The target is the BRCT domain of DNA ligase from Azobacteroides pseudotrichonymphae genomovar. CFP2. Its site centres on a loop and the helix that follows it.

Target sequence: FIDNKLAGKTFIISGIFRKYSRDKYKELIENNGGKNVSSLSAKTDFILSGVNMGPVKLIKAQRFGIKIISEDEFLKMIE

Starting design, an 89-residue minibinder: DDELDEEEREAMKGYSEEQKQAALESNKRQALFHFILMIINDIRHGKISRRRGRRLIRRFKRELRRAKNFRELRRVVIKYLRILKRITQ

The predicted pose of the binder on its target:
Amino acid sequence: FIDNKLAGKTFIISGIFRKYSRDKYKELIENNGGKNVSSLSAKTDFILSGVNMGPVKLIKAQRFGIKIISEDEFLKMIE
Amino acid sequence: DDELDEEEREAMKGYSEEQKQAALESNKRQALFHFILMIINDIRHGKISRRRGRRLIRRFKRELRRAKNFRELRRVVIKYLRILKRITQ
Repeated sequence: FIDNKLAGKTFIISGIFRKYSRDKYKELIENNGGKNVSSLSAKTDFILSGVNMGPVKLIKAQRFGIKIISEDEFLKMIE
Repeated sequence: DDELDEEEREAMKGYSEEQKQAALESNKRQALFHFILMIINDIRHGKISRRRGRRLIRRFKRELRRAKNFRELRRVVIKYLRILKRITQ
């Protein structure tokens, strides 16, 4: 069984990462029961942010109160 | 393009030049903050010295300040993440 540590959680991936590719992070999200969504909405749970995340996404995250997490924080969530 | 996805580009078509400049400056601050946190973490784990970390932050900040658009900003970020990856291997 795949661990469901992220079950019911939706993620947007943005920015430039140093540890893994964006595709790998999409895989990690999905393998742990989460969902990678294509558009940010007020219902999005997290932005998984690398350096220099998209400027419009940053503005929307602030407006909607969406939690922004680093790749280190994300990897700790799925340990 | 490679520094902005299509959703970002479409949304920014409605921005004035002042709004685009403010967004650029906001992203520079976010990038600097994120890079500083990476450096602090690498120092804590003994991957780089405090002196080297301070030098990298200073140089990154200087190059960020010079970036005139999102393409240049992305180029600076990629450059410094590659440097950091190489020296912390």

The target's loop runs from Gly50 to Gly54 and its helix begins at Pro55, with Ile16, Arg18 and Asp72 nearby. Every structure and outcome here is computed, and nothing has been measured. Mutations are always in the binder, and the residues they contact belong to the target.

Problem: Asn27 hydrogen-bonds to Asn52 and the Met53 backbone and rests on Pro55, His34 lies against Gly50 and Val51, and Asn41 grazes Asp72. What do Asn27Gln, His34Arg and Asn41Arg do together?

Solution: The variant outperforms the starting design in silico, and all three are kept. Gln27 adds a hydrogen bond to the Asn52 backbone, Arg34 retains the Val51 contact, and Arg41 forms a salt bridge with Asp72. Longer polar side chains may reach their partners more easily, though none can be credited individually.

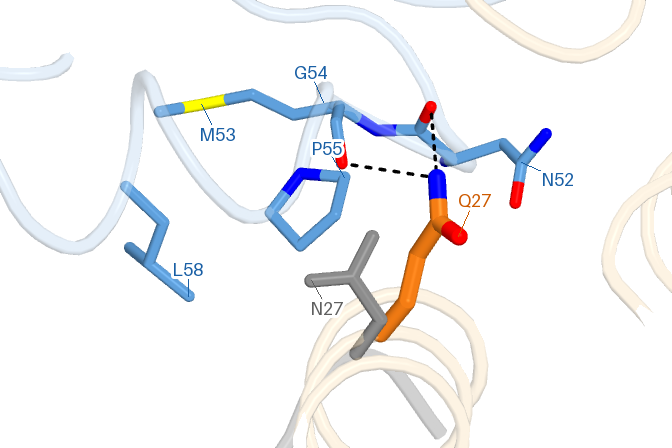
Asn27Gln beside target Asn52, Met53 and Pro55, with the old side chain gray, the new one orange and target residues blue. In every panel, a dashed line is a polar contact in that particular model; the description keeps to bonds found in a majority of the models.

Problem: Leu81 sits against Ile16 and Val51. How does Leu81Asn fare?

Solution: It underperforms the best design so far by a wide margin in silico, with no reliable placement on the target, and is dropped. A polar amide probably suits these two hydrocarbon side chains poorly.

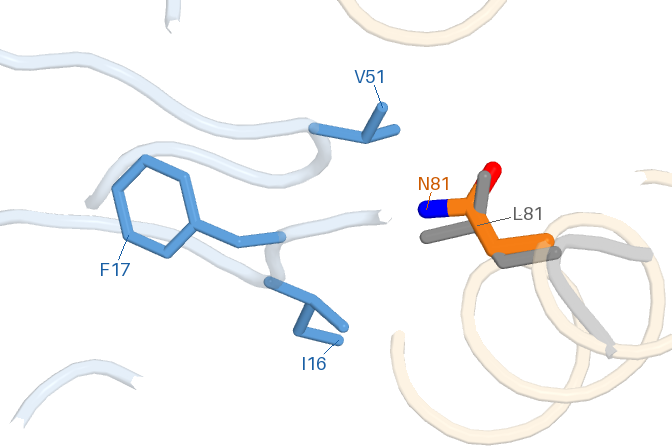
Leu81Asn, laid onto the earlier design's pose, near target Ile16, Phe17 and Val51.

Problem: Glu8 touches Gly54 and Val56, hydrogen-bonds to the backbone of Val56 and Lys57, and pairs with Lys57's charge. Ser26 brushes Leu58, and Thr88 hydrogen-bonds to Arg18. What follows from Glu8Ala, Ser26Phe and Thr88Glu?

Solution: In silico the variant underperforms badly, has no dependable pose and is discarded. Alanine cannot make Glu8's polar contacts, and phenylalanine may crowd Leu58, but the causes cannot be separated.

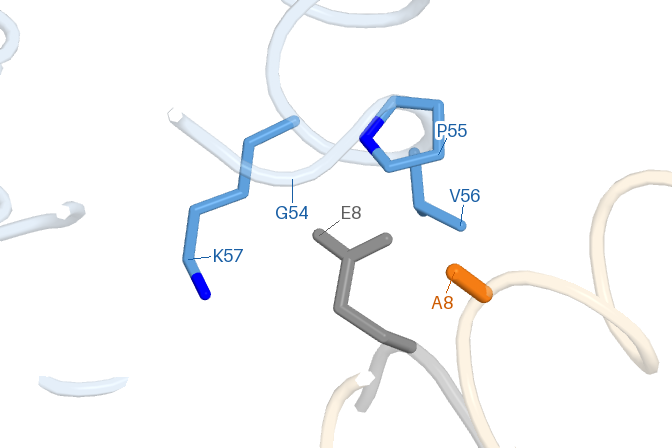
Glu8Ala beside target Gly54, Pro55, Val56 and Lys57.

Problem: Ala11 touches Val56, Met38 lies on Arg18 and Val51, and Asp42 forms a salt bridge with Arg18. What about Ala11Met, Met38Glu and Asp42Lys?

Solution: These are left behind, as the variant greatly underperforms in silico and finds no convincing pose. Lys42 could repel Arg18, Glu38 would put a charge beside nonpolar Val51, and Met11 may be too large.

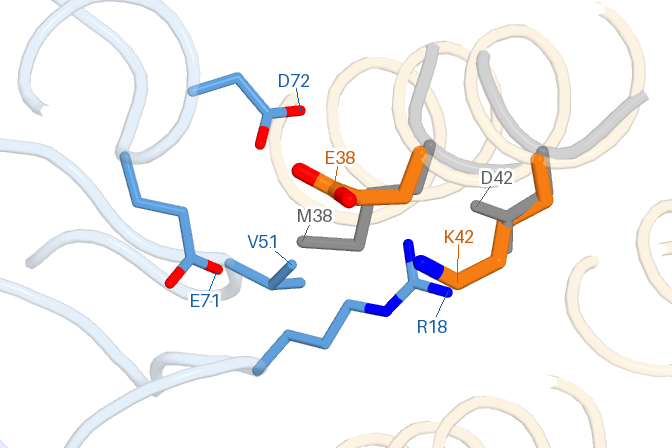
Met38Glu and Asp42Lys, laid onto the earlier design's pose, near target Arg18, Val51 and Asp72.

Problem: Asp5 pairs with Lys57, Gln27 hydrogen-bonds to Asn52 and Met53, and Arg41 pairs with Asp72. What happens with Asp5Tyr, Gln27His and Arg41Tyr?

Solution: The variant underperforms heavily in silico, cannot be placed with confidence and is rejected. Histidine may be unable to reproduce glutamine's hydrogen bonds, although the two bulky tyrosines could also contribute.

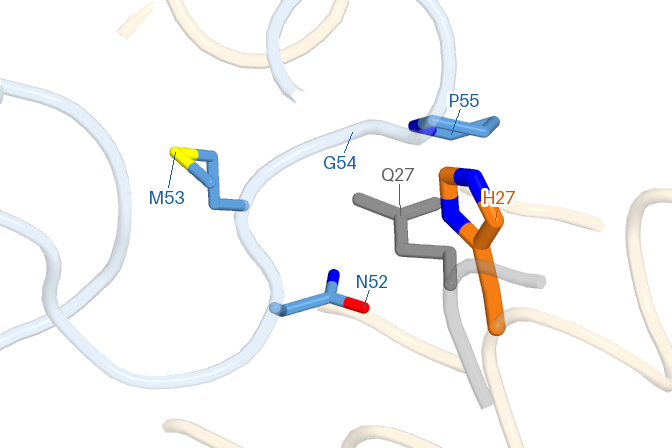
Gln27His beside target Asn52, Met53, Gly54 and Pro55.

Problem: Ala31 makes only glancing contact with Val51 and Asn52. What is the effect of Ala31Ser?

Solution: Serine outperforms alanine in silico and is carried forward. It hydrogen-bonds to the Asn52 backbone, while the binder's Gln30 gains a bond to the Gly50 backbone. A small hydroxyl seems to satisfy the loop's exposed polar groups without crowding them.

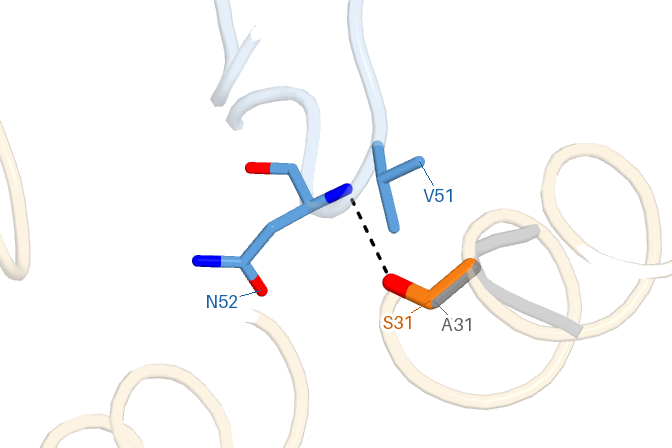
Ala31Ser beside target Val51 and Asn52.

Problem: Leu84 rests against Arg18. How does Leu84Tyr compare?

Solution: It performs about the same in silico, so leucine stays. Tyrosine also lies on Arg18, and Gln30 gains contact with Leu58, but the binder loses Met38's contact with Val51 and Thr88's bond to Arg18. The ring appears to offer no net advantage.

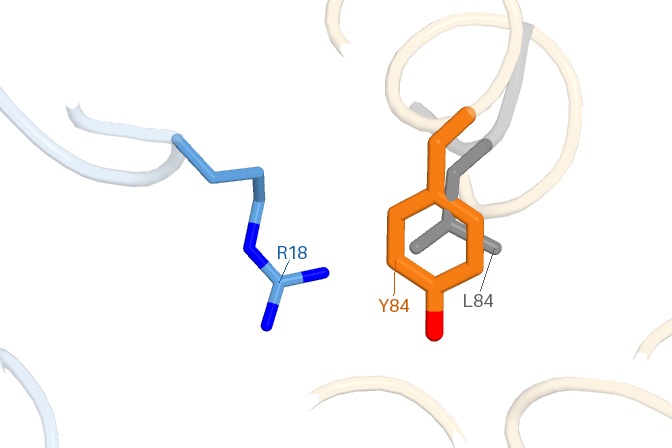
Leu84Tyr beside target Arg18.

Problem: Ser26 only skims Leu58. What does Ser26Leu do?

Solution: This mutation outperforms the best design so far in silico and is adopted. Leu26 nestles against Pro55, Leu58 and Ile59, and the binder's Met12 and Gln30 gain contacts with Pro55 and Leu58 respectively. Covering this hydrophobic face of the helix probably outweighs the loss of Thr88's bond to Arg18.

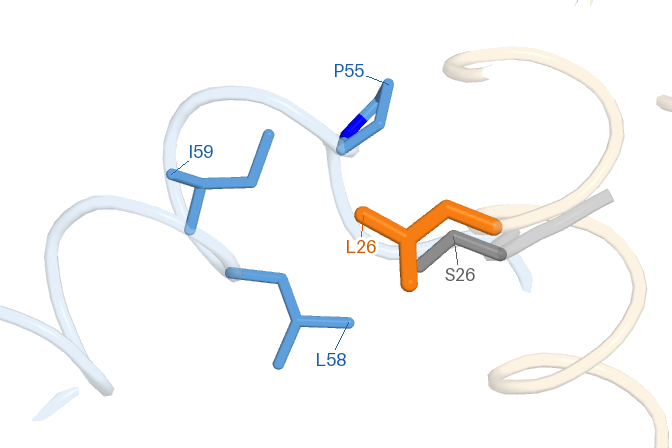
Ser26Leu beside target Pro55, Leu58 and Ile59.

Problem: Leu4 grazes Pro55, Glu8 bonds to the start of the target helix, and Leu26 covers Pro55, Leu58 and Ile59. How do Leu4Met, Glu8Val and Leu26Val fare?

Solution: Together they underperform sharply in silico and are not kept. All three new side chains make only faint contact, and the salt bridges from Glu8 and Asp5 to Lys57 and from Glu7 to Lys60 disappear. Thinner packing and lost charge pairing may compound each other.

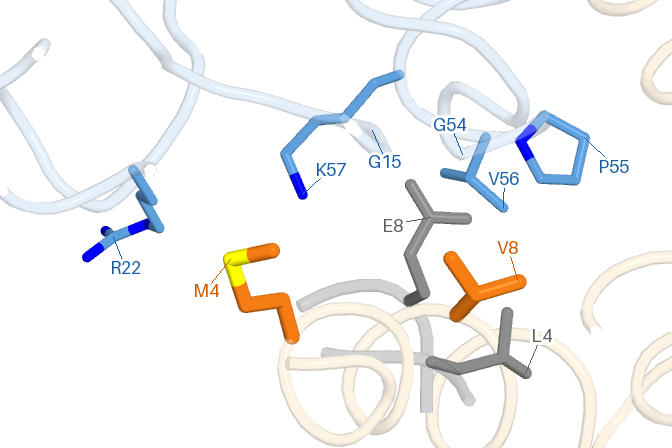
Glu8Val and Leu4Met with target Arg22, Gly54, Pro55, Val56 and Lys57.

Problem: Glu7 pairs with Lys57 and Lys60 and hydrogen-bonds to the Leu40 backbone. Asp42 pairs with Arg18, which Leu84 also touches. What comes of Glu7Thr, Asp42Gln and Leu84Phe?

Solution: No trustworthy pose emerges, and the variant, underperforming severely in silico, is set aside. Since position 84 tolerates tyrosine, removing two acids that face positive target residues is the likelier cause.

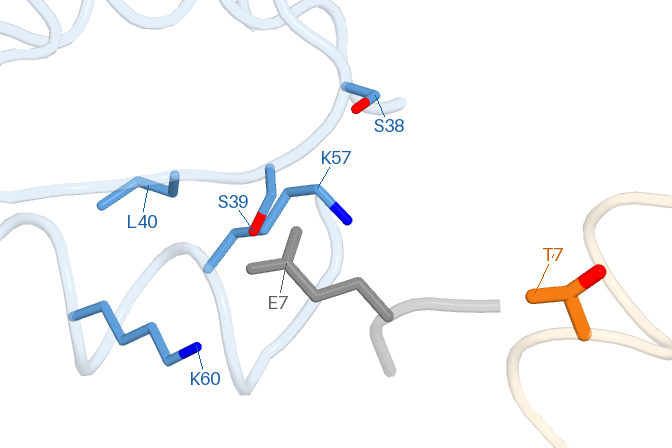
Glu7Thr, laid onto the earlier design's pose, near target Leu40, Lys57 and Lys60.

Problem: Leu26 contacts Pro55, Leu58 and Ile59. What happens with Leu26Ile?

Solution: The two are roughly level in silico, and leucine remains. Isoleucine reaches the same residues, suggesting that a hydrocarbon side chain of this size works with either branching pattern.

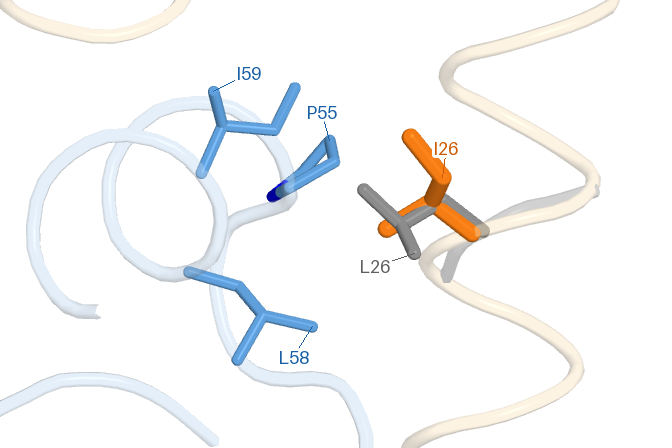
Leu26Ile beside target Pro55, Leu58 and Ile59.

Problem: Gln30 hydrogen-bonds to Ser49 and the backbone of Gly50, Asn52 and Met53, and touches Met53 and Leu58. Met38 lies on Arg18 and Val51, and Leu73 brushes Asn52. What do Gln30Asp, Met38Ile and Leu73Ser do?

Solution: The trio outperforms the best design so far in silico and is retained. Asp30 keeps only the Leu58 contact, and Ile38 only Arg18. Ser73 and Ser31 each gain a hydrogen bond to Asn52, while Gln27 loses one, and the binder's Phe70 meets Pro55. Small hydroxyls may suit Asn52, but with so much lost, the contacts do not fully explain the gain.

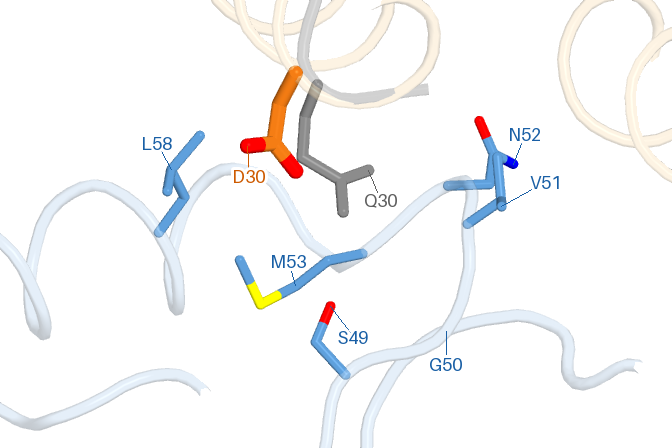
Gln30Asp beside target Ser49, Gly50, Asn52, Met53 and Leu58.

Problem: Glu8 bonds to Val56 and Lys57, Tyr15 grazes Val56, and Leu26 rests on Leu58 and Ile59. How do Glu8Ile, Tyr15Phe and Leu26Glu compare?

Solution: In silico they underperform by a large margin and are dropped. Ile8 touches only Pro55, Phe15 meets Ile59, and Glu26 leaves the hydrophobic patch to hydrogen-bond with Gln62. The binder's salt bridges from Asp5 to Lys57 and Glu7 to Lys60 also go. Uncovering the patch plausibly contributes, though this is not isolated.

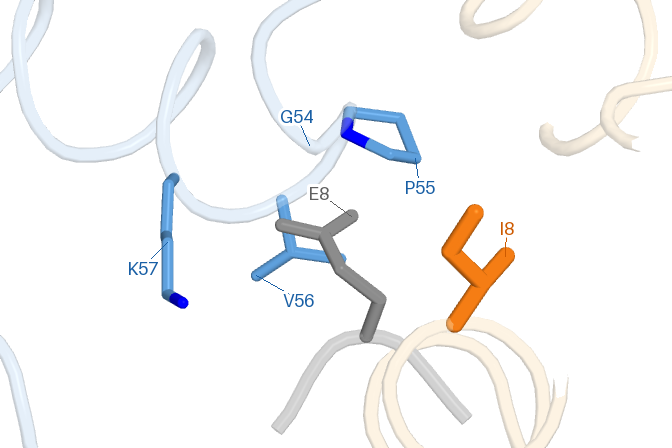
Glu8Ile beside target Gly54, Pro55, Val56 and Lys57.

Problem: Ser73 hydrogen-bonds to Asn52, Leu81 sits against Ile16 and Val51, and Lys85 has no lasting target contact. What results from Ser73Gln, Leu81Phe and Lys85Trp?

Solution: The variant strongly underperforms in silico and goes no further. Trp85 reaches Phe17, Arg18 and Val51, but Phe81 loses Ile16, and neither Gln73 nor Ser31 bonds to Asn52. The added bulk may push the binder out of its close fit with the loop.

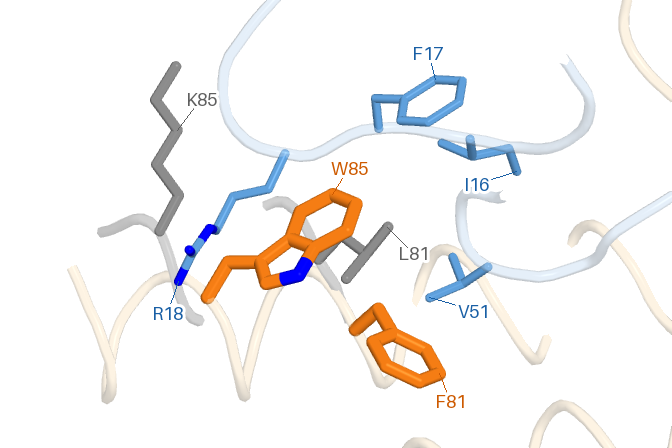
Lys85Trp and Leu81Phe beside target Ile16, Phe17, Arg18 and Val51.

Problem: Arg41 forms a salt bridge with Asp72. What does the charge reversal Arg41Glu do?

Solution: Performance in silico is essentially unchanged, and arginine stays. Glu41 puts a like charge near Asp72 without evident penalty, so this pairing probably contributes little, perhaps because water screens it.

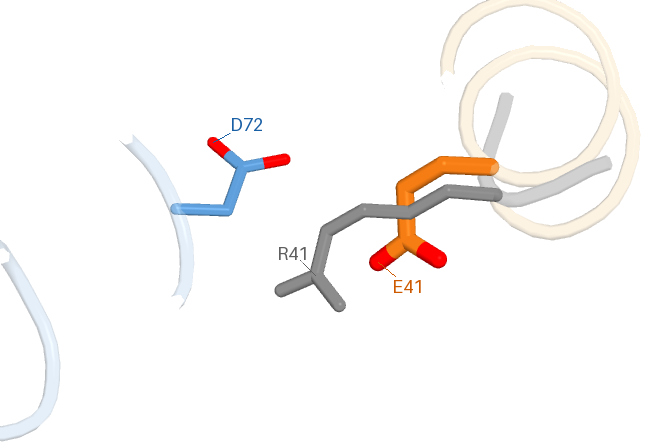
Arg41Glu beside target Asp72.

Problem: Val77 fits against Ile16, Val51 and Asn52. How does Val77Leu fare?

Solution: Leucine underperforms valine dramatically in silico and is rejected. It loses Ile16, and hydrogen bonds from Ser31 and Ser73 to Asn52 vanish, although Gln27 regains one. One extra carbon and a different shape seem enough to disturb a tight fit.

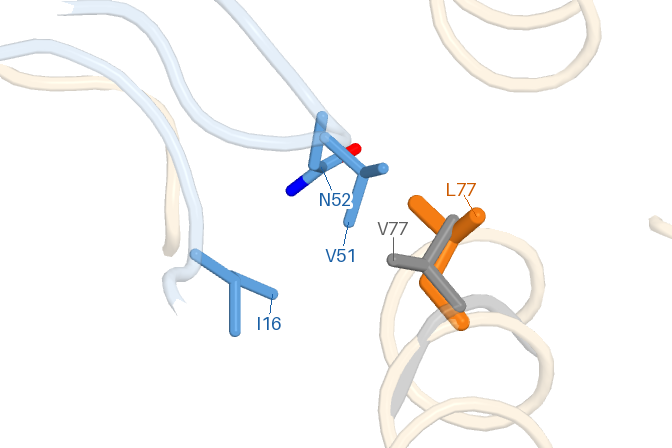
Val77Leu beside target Ile16, Val51 and Asn52.

Problem: Asp5 and Glu8 pair with Lys57, Glu8 also bonds to the helix backbone, and Arg41 pairs with Asp72. What happens with Asp5Leu, Glu8Ile and Arg41Glu?

Solution: The variant is about on a par with the best design so far in silico and does not replace it. Leu5 and Glu41 make no stable contact, Ile8 lies on Gly54 and Pro55, and Glu7 loses its bonds to Leu40 and Lys60. A new salt bridge from the binder's Glu3 to Arg22 may compensate. Glu8 therefore appears replaceable in some settings, and its loss alone may not explain the earlier declines.

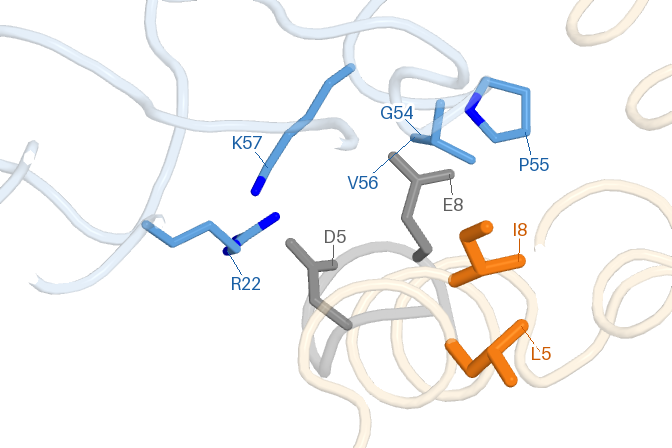
Glu8Ile and Asp5Leu with target Arg22, Gly54, Pro55, Val56 and Lys57.

The best design overall carries Ser26Leu, Asn27Gln, Gln30Asp, Ala31Ser, His34Arg, Met38Ile, Asn41Arg and Leu73Ser. It far outperforms the starting design in silico, and its interface is predicted with confidence.

Final sequence: DDELDEEEREAMKGYSEEQKQAALELQKRDSLFRFILIIIRDIRHGKISRRRGRRLIRRFKRELRRAKNFRESRRVVIKYLRILKRITQ

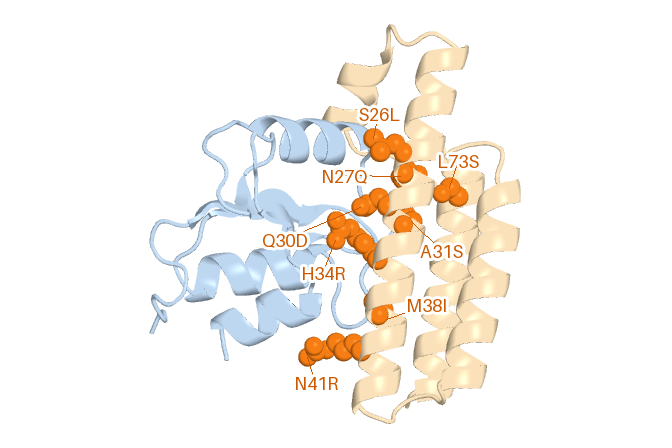
The final complex, with the target pale blue, the binder pale orange and side chains that differ from the start as orange spheres.

The predictions favor a binder that covers two hydrophobic patches and hydrogen-bonds to the loop between them. Against the target's Ile16 and Val51, they favor valine at binder position 77 and leucine at 81. Against Leu58 and Ile59, position 26 does well with leucine or isoleucine. Around Asn52, serine at 31 has direct support, while Gln27 and Ser73 fit the same polar pattern but are only tested alongside other mutations.

Acidic side chains suit the target's positive flanks, with binder Asp42 facing Arg18 and Asp5, Glu7 and Glu8 facing Lys57 or Lys60. That evidence comes from combined mutations, and Asp5 and Glu8 can be lost with little predicted cost in one variant. Positions 41 and 84 look more permissive. Above all, the predictions argue against polar side chains on the hydrophobic patches and extra bulk beside Val51 and Asn52.